Designing a minibinder against a Bacillota FeoA family protein

The target was a FeoA family protein from Bacillota: MALYELRKNQKCTIEKMPSNSLLQSLGLRQGIVVSVMSKQPFGGPIVVKVGNRSIAVDKDIAKNIEIKVVS

The starting minibinder had this sequence: MLSDEELDRRFERSLKLNEEIFRESKEKGEKPDEVGVVIRDPDDDEYALIFAVDLEDDEEVEEKIEELEKRSPHKAALMRRFVKRLKKILN

The predicted pose of the binder on its target:
């Protein structure tokens, strides 16, 4: 399932994502736990927590990150 | 490649959501160490805009903005706006 589909306050692990060193430097890499802090109700970006970072992620990127729900 | 106008539109949506979440997090005593934005370029495998900064590390912020300005003065202006707006929430 895609990161963009995760509900507010749910946690997930990243299963697959596009290779990109800049994304990895933000902490977005396979096996990392991410939670969705907020999202626009209609097609907008989401804000995710990755470690101690709060990152607004565009819909196009969030749709291309495969995740598994943890809680 | 995103036009400057479309990048501005997507950036403003991301900035507004960041402001909302940052304000809520600060009120709860859960302020993040770094904040950032990722915006994809649909016509290129590169990113239109990607950064994360510690708003309290002025040297890091300025270094990253200056580096971005070498590639795009427009994108650097967006990052300056991001920093300016979120810093207002810190105080």
């Amino acid at each position: 399932m895609a990161l963009y589909e995760l509900r507010k306050n749910q946690k997930c692990t990243i299963e697959k994502m596009p290779s990109n060193s800049l994304l990895q430097s933000l902490g977005l890499r396979q096996g990392i736990v991410v939670s969705v802090m907020s999202k626009q109700p209609f097609g907008g970006p989401i804000v995710v927590k990755v470690g101690n970072r709060s990152i607004a992620v565009d819909k196009d990127i969030a749709k291309n990150i495969e995740i598994k729900v943890v809680s | 490649m995103l036009s400057d106008e479309e990048l501005d539109r997507r950036f403003e949506r991301s900035l507004k959501l960041n402001e909302e979440i940052f304000r809520e997090s600060k009120e709860k005593g859960e302020k993040p160490d770094e904040v950032g934005v990722v915006i994809r370029d649909p016509d290129d495998d590169e990113y239109a805009l990607i950064f994360a900064v510690d708003l309290e590390d002025d040297e890091e912020v300025e270094e990253k903005i200056e580096e971005l300005e070498k590639r795009s003065p427009h994108k650097a202006a967006l990052m300056r706006r991001f920093v300016k707006r979120l810093k207002k929430i810190l105080n």

Nothing was measured at the bench, and all structures and outcomes here are computed predictions.

The first mutant combined R13E, D33E, V35I and K84E, and the modelled interaction became much weaker. In the parent sequence, binder Arg13 lay against target Pro45 and hydrogen-bonded to the Phe42 backbone, while binder Asp33 bonded to target Asn52. The binder's Val35 only grazed the target, and its Lys84 had no lasting contact. The mutant could not be placed reliably on the target, so no individual edit could be blamed, and all were dropped.

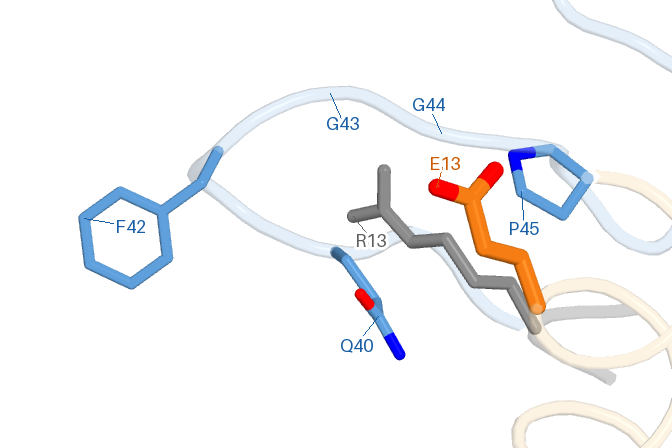
R13E beside target Gln40, Phe42 and Pro45, with the old side chain in gray, the new one in orange and the target's residues in blue. Throughout, dashed lines are the polar contacts of just the one model drawn; the discussion ignores those that don't recur across predictions.

L17G made the predicted interaction stronger and became part of the parent sequence. Leu17, in the binder's first helix, had rested on the target's Ser38 to Gln40 and Pro45 to Val47, whereas glycine only brushed Gln40 and Val47. Lost contacts do not by themselves explain a gain, but the leucine may have been too bulky for the helix to settle against this surface.

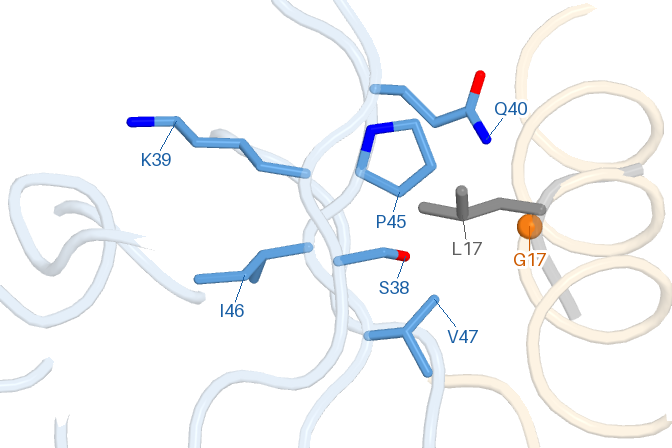
L17G with target Ser38, Gln40, Pro45 and Val47.

With E20K, V35K and G36S together, the computed interaction weakened sharply. Gly36, in the binder's first strand, had paired its backbone with target Ser54 and Ala56, as neighbouring strands do in a sheet. Binder Glu20 and Val35 had made only light contact. Changing two adjacent strand residues might have disturbed the pairing, but there was no dependable model of the complex to check. The parent sequence stayed.

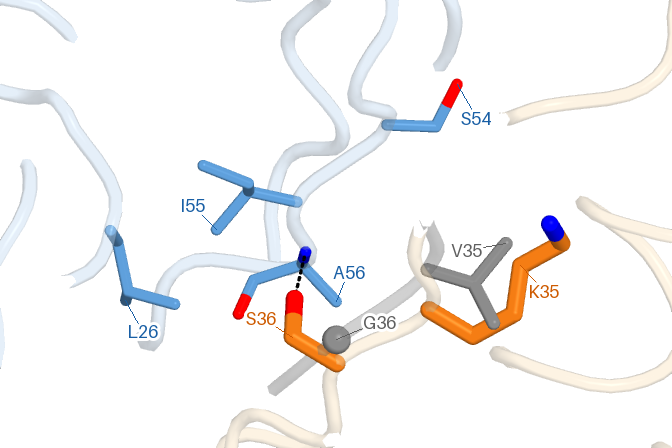
G36S and V35K near target Leu26, Ser54, Ile55 and Ala56.

The pair I21V and V38I strengthened the modelled interaction, and both were carried forward. On the binder's helix, Val21 kept contact with target Met37 and Val47 but left Ser38, which gained a hydrogen bond from binder Glu20. On the strand, Ile38 retained the backbone bonds and the contact with target Leu23 and Ile61, and also reached Leu26, Ile55 and Val57. Its extra carbon plausibly filled that hydrophobic patch better, although neither edit was tested alone.

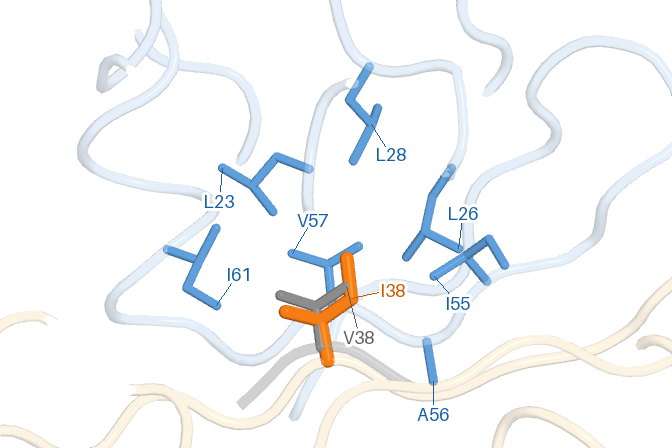
V38I among target Leu23, Leu26, Ile55, Val57 and Ile61.

Next came N18L, S25D and G36A, which gave a stronger predicted interaction and a new parent sequence. In the binder's helix, Leu18 settled onto target Val47, Ser54 and Ala56, which asparagine had hardly reached, and Asp25 formed a new salt bridge with target Lys49. Binder Ala36 kept the strand pairing and set its methyl group against target Leu26 and Ile55. Any of these could have helped. They came at some cost, including the bond from binder Arg13 to target Phe42 and the backbone bond from binder Asp33 to target Asn52.

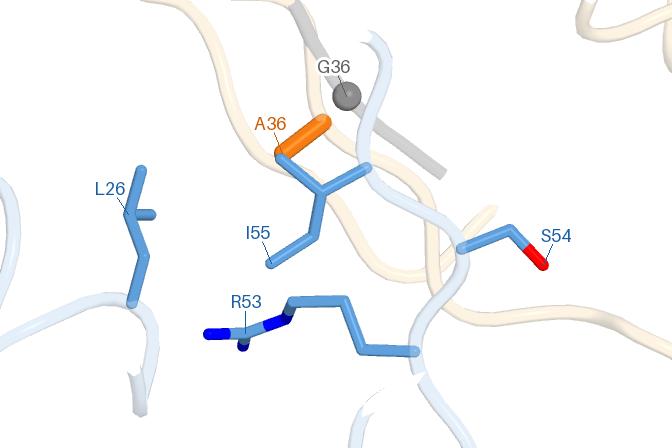
G36A with target Leu26, Arg53, Ser54 and Ile55.

A36V alone left the modelled interaction weaker. The valine preserved the backbone bonds, still touched target Leu26 and Ile55, and added Arg53, while binder Asp33 regained its bonds to target Asn52. The added contacts did not account for the decline. A branched side chain may have been too large for the space beside the paired strands, and alanine stayed in the parent sequence.

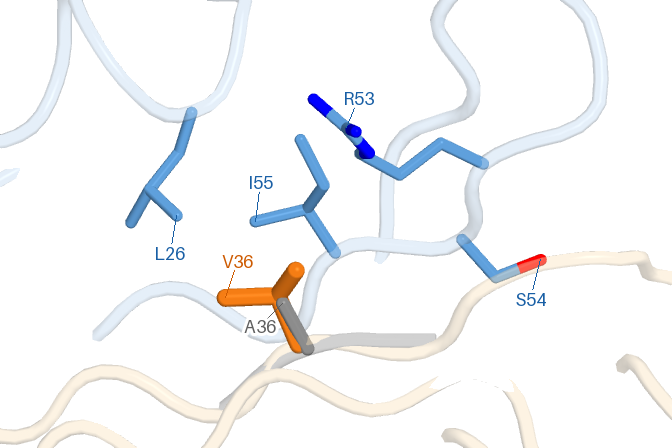
A36V with target Leu26, Arg53, Ser54 and Ile55.

After A52E, the computed interaction was about as strong as before. Ala52, in the binder's second strand, had just skimmed target Leu26. Glutamate lay against Leu26 and Arg53 and formed a salt bridge with the latter. The cost of stripping water from the charges may have cancelled the benefit of pairing them. The edit was not kept.

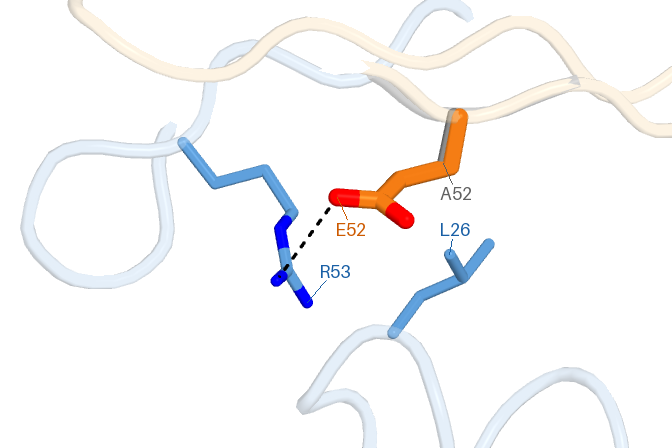
A52E beside target Leu26 and Arg53.

A mutant carrying R13Y, V21L, V35L and V37A had a far weaker predicted interaction and was discarded. In the parent sequence, binder Arg13 now bonded to the backbone of target Pro41 and leaned on Pro45, and binder Val21 sat on target Met37 and Val47. The binder's Val35 and Val37 were marginal contacts. Tyrosine cannot reproduce arginine's hydrogen-bonding geometry, but without a trustworthy arrangement of the complex the cause remained open.

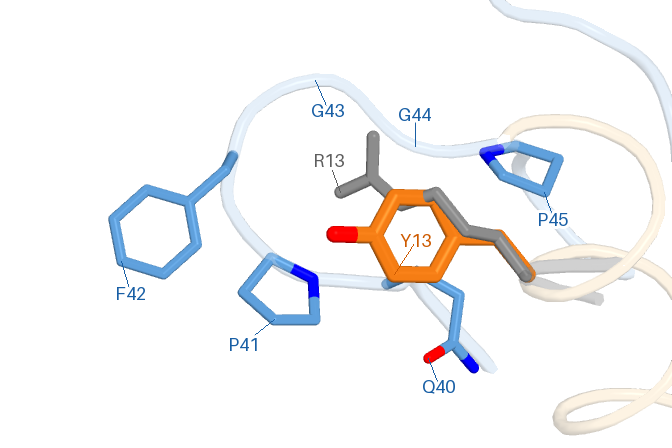
R13Y next to the target stretch from Gln40 to Pro45.

P32S with E34R made no appreciable difference to the modelled interaction, so the parent sequence stood. Binder position 32, in a loop, had no persistent contact either way. At strand position 34, arginine gave up the salt bridge with target Arg53 and put a like charge near it, but gained a hydrogen bond to target Asn52 and kept the backbone bond to Ser54. Those effects may have roughly balanced.

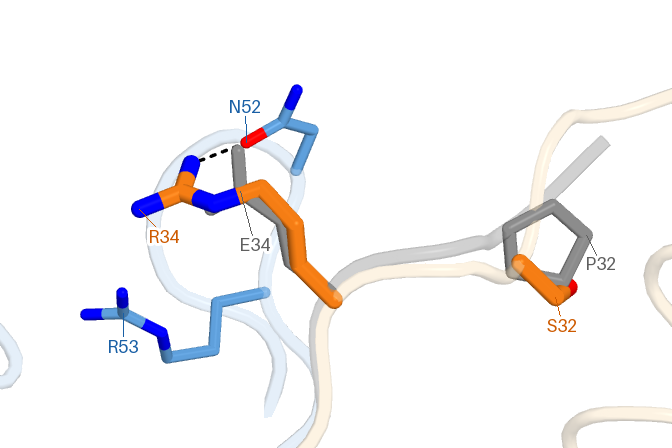
E34R and P32S with target Asn52 and Arg53.

The single edit E20I weakened the predicted interaction greatly. Binder Glu20 had been hydrogen-bonded to target Gln40, whereas isoleucine made only glancing contact with Ser38 and Gln40. A hydrocarbon side chain cannot accept hydrogen bonds from these polar groups, which probably explained the loss. Glutamate was retained.

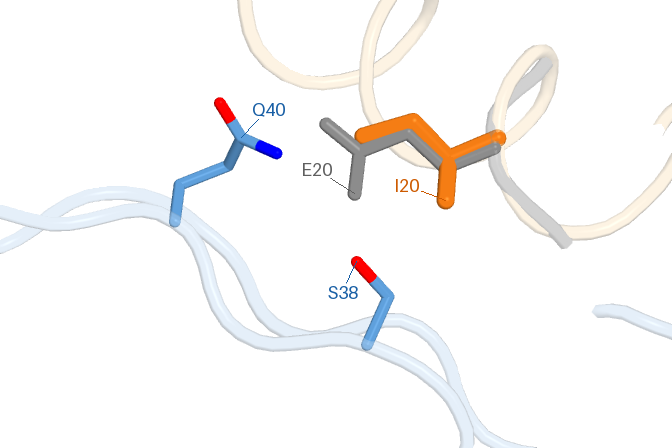
E20I beside target Ser38 and Gln40.

When L2E, K16E, E34F and I38L were combined, the computed interaction was much weaker, and none was adopted. Binder position 2 remained out of contact, and position 16 still only skirted target Gln40. Binder Phe34 reached target Leu26 but lost the salt bridge with Arg53. The binder's Leu38 and Arg40 both lost contact with target Ile61, and its Glu20 swapped the bond to target Gln40 for a salt bridge with Lys8. Leucine may have fitted the hydrophobic patch less well than isoleucine, though its effect was not isolated.

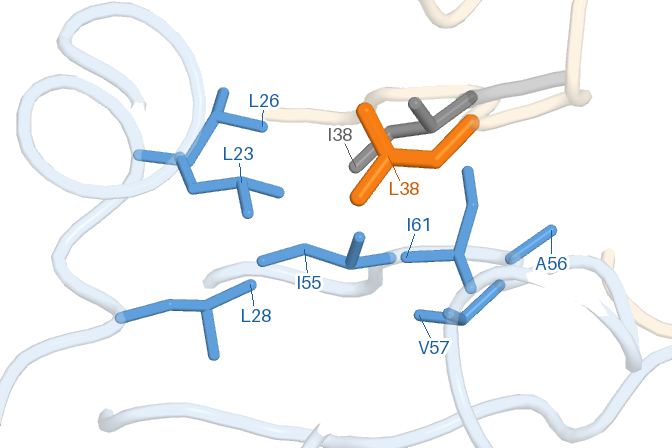
I38L among target Leu23, Leu26, Ile55, Val57 and Ile61.

S14H left the strength of the modelled interaction essentially unchanged. Serine, on the binder's first helix, had scarcely reached target Pro45 and Ala56. Histidine covered both, extended to Val57 and Asp58, and hydrogen-bonded to the Asp58 backbone. The contacts did not explain why this larger footprint brought no gain, and the parent sequence kept its serine.

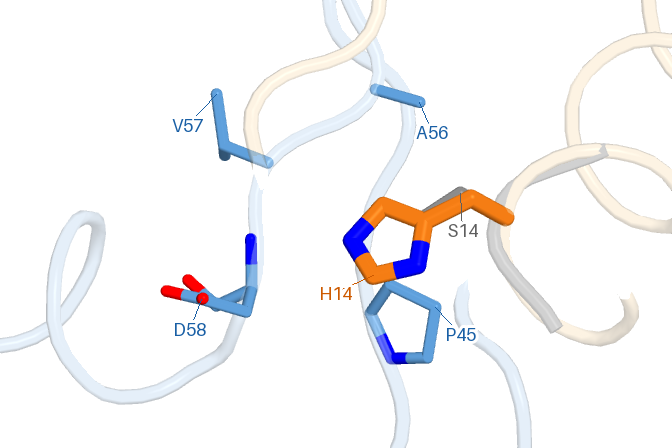
S14H with target Pro45, Ala56, Val57 and Asp58.

S14H, P32S and E34R then reappeared together with V37I, and the predicted interaction grew stronger, making this mutant the parent sequence. Binder His14 and Arg34 repeated their earlier contacts, Ser32 still had no lasting partner, and Ile37 touched target Ala56 as lightly as valine had. Binder Ile38 regained contact with target Val57 but lost its backbone bond to Asp58. V37I was the only untried edit, yet the gain could equally have come from small effects adding up.

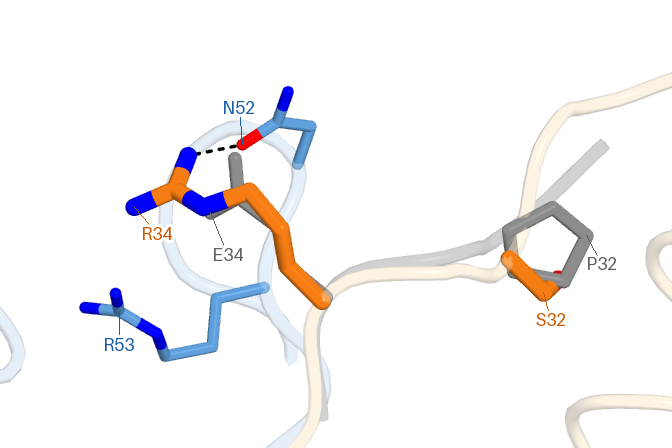
E34R and P32S shown with target Asn52 and Arg53.

The modelled interaction held roughly level with K16R and E30I. On the binder's helix, Arg16 touched target Gln40 more lightly than lysine had, and loop position 30 stayed at the fringe of target Lys49. Binder Arg34 also eased away from target Asn52. Both edited sites seemed peripheral, and neither edit was taken forward.

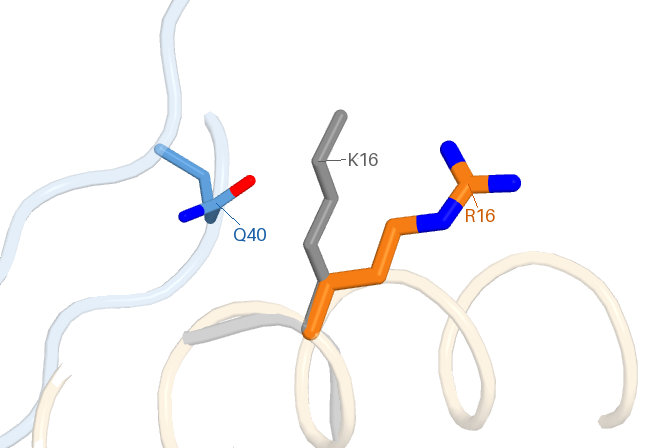
K16R beside target Gln40.

D25W plus V35G produced a far weaker computed interaction, leaving the parent sequence as it was. Binder Trp25 lay on target Met37 and Lys49 but could not replace the salt bridge, and binder Gly35 only grazed target Ser54. Despite some gains elsewhere, the binder's Leu18, Glu20 and Ile38 lost contacts with target Val47, Ser38 and Val57, respectively. The missing charge pair, a strand loosened by glycine, or both could have been responsible.

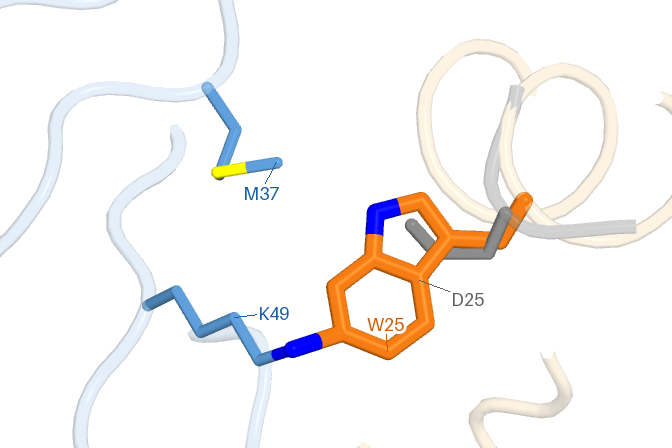
D25W with target Met37 and Lys49.

E24D and P42K together had little effect on the predicted interaction and were not kept. The shorter Asp24 on the binder's helix lost the salt bridge with target Lys8, while Lys42 in a binder loop just reached target Asp60. Binder Ser32 and Asp33 gained hydrogen bonds to target Ser54 and Asn52, respectively, as binder Arg34 withdrew from target Arg53. The salt bridge was either dispensable or offset by these shifts.

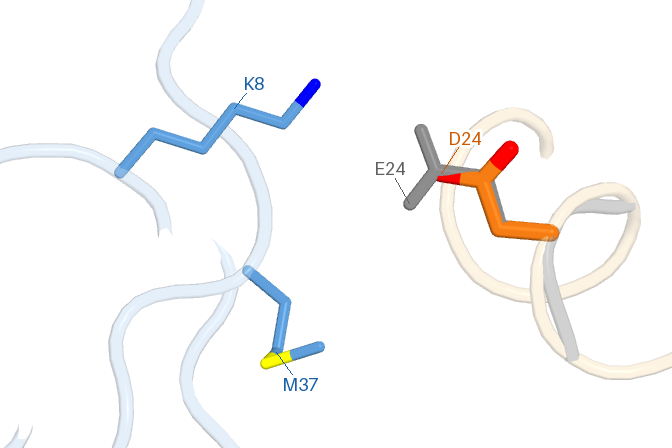
E24D with target Lys8 and Met37.

With R13T and L18Y, the modelled interaction became far weaker, and the mutant was set aside. Binder Thr13 still touched target Pro45 but lost the bond to the Pro41 backbone. Binder Tyr18 kept leucine's contacts and added hydrogen bonds to the backbone of target Ser54, Ile55 and Ala56. The loss of arginine could have mattered, or the large polar ring may have crowded the strand that the binder paired with.

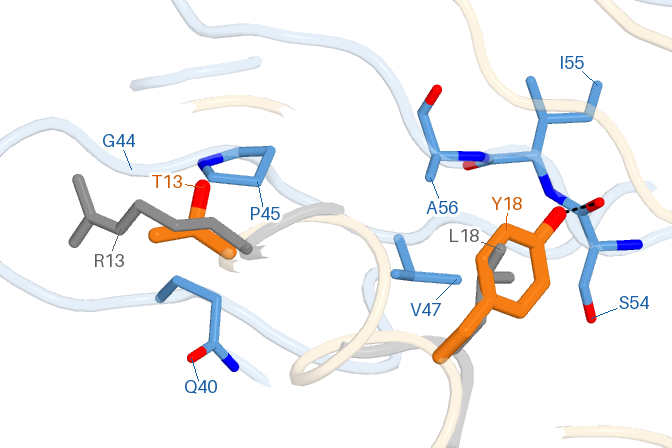
L18Y and R13T with target Pro45, Val47, Ser54, Ile55 and Ala56.

The best design carried S14H, L17G, N18L, I21V, S25D, P32S, E34R, G36A, V37I and V38I. Its interface was predicted with confidence, and its modelled interaction was much stronger than that of the starting design.

Its sequence was: MLSDEELDRRFERHLKGLEEVFREDKEKGEKSDRVAIIIRDPDDDEYALIFAVDLEDDEEVEEKIEELEKRSPHKAALMRRFVKRLKKILN

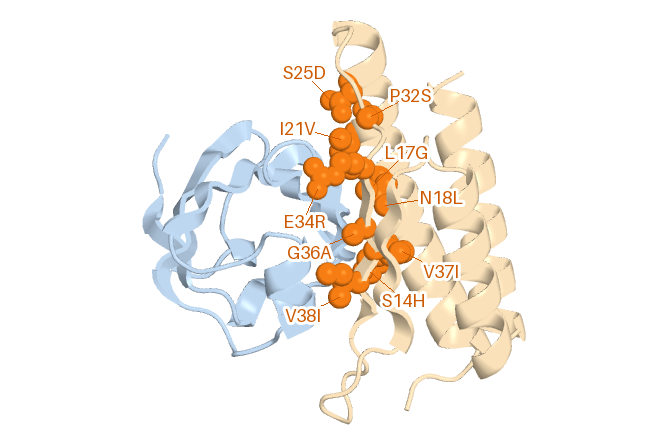
The whole final complex, with the target in pale blue, the binder in pale orange and side chains that differ from the start as orange spheres.

For this target, the predictions favored a binder strand paired with the backbone of target Ser54 and Ala56, bearing hydrophobic side chains of the right size. At binder position 36 that meant alanine rather than valine, facing target Leu26 and Ile55. At position 38, the best design used isoleucine to cover the patch around target Leu23, Val57 and Ile61. Binder Arg40, Tyr47 and Ile50 extended this side of the interface but were never varied.

On the binder's first helix, the clearest preferences were glycine over leucine at 17 and hydrogen-bonding glutamate over isoleucine at 20, opposite target Ser38 and Gln40. Groups of edits also supported nonpolar Leu18 and Val21 around target Val47, acidic Asp25 opposite target Lys49, and, more tentatively, His14 near target Asp58.

The predictions argued against bulk at binder positions 17 and 36 and against a nonpolar residue at 20. Every mutant that replaced binder Arg13 or Val35 had a much weaker modelled interaction, so keeping both looked prudent, although neither was changed alone. Extra contacts and salt bridges did not reliably help, and the predictions appeared to favor side chains that matched the available space and polarity.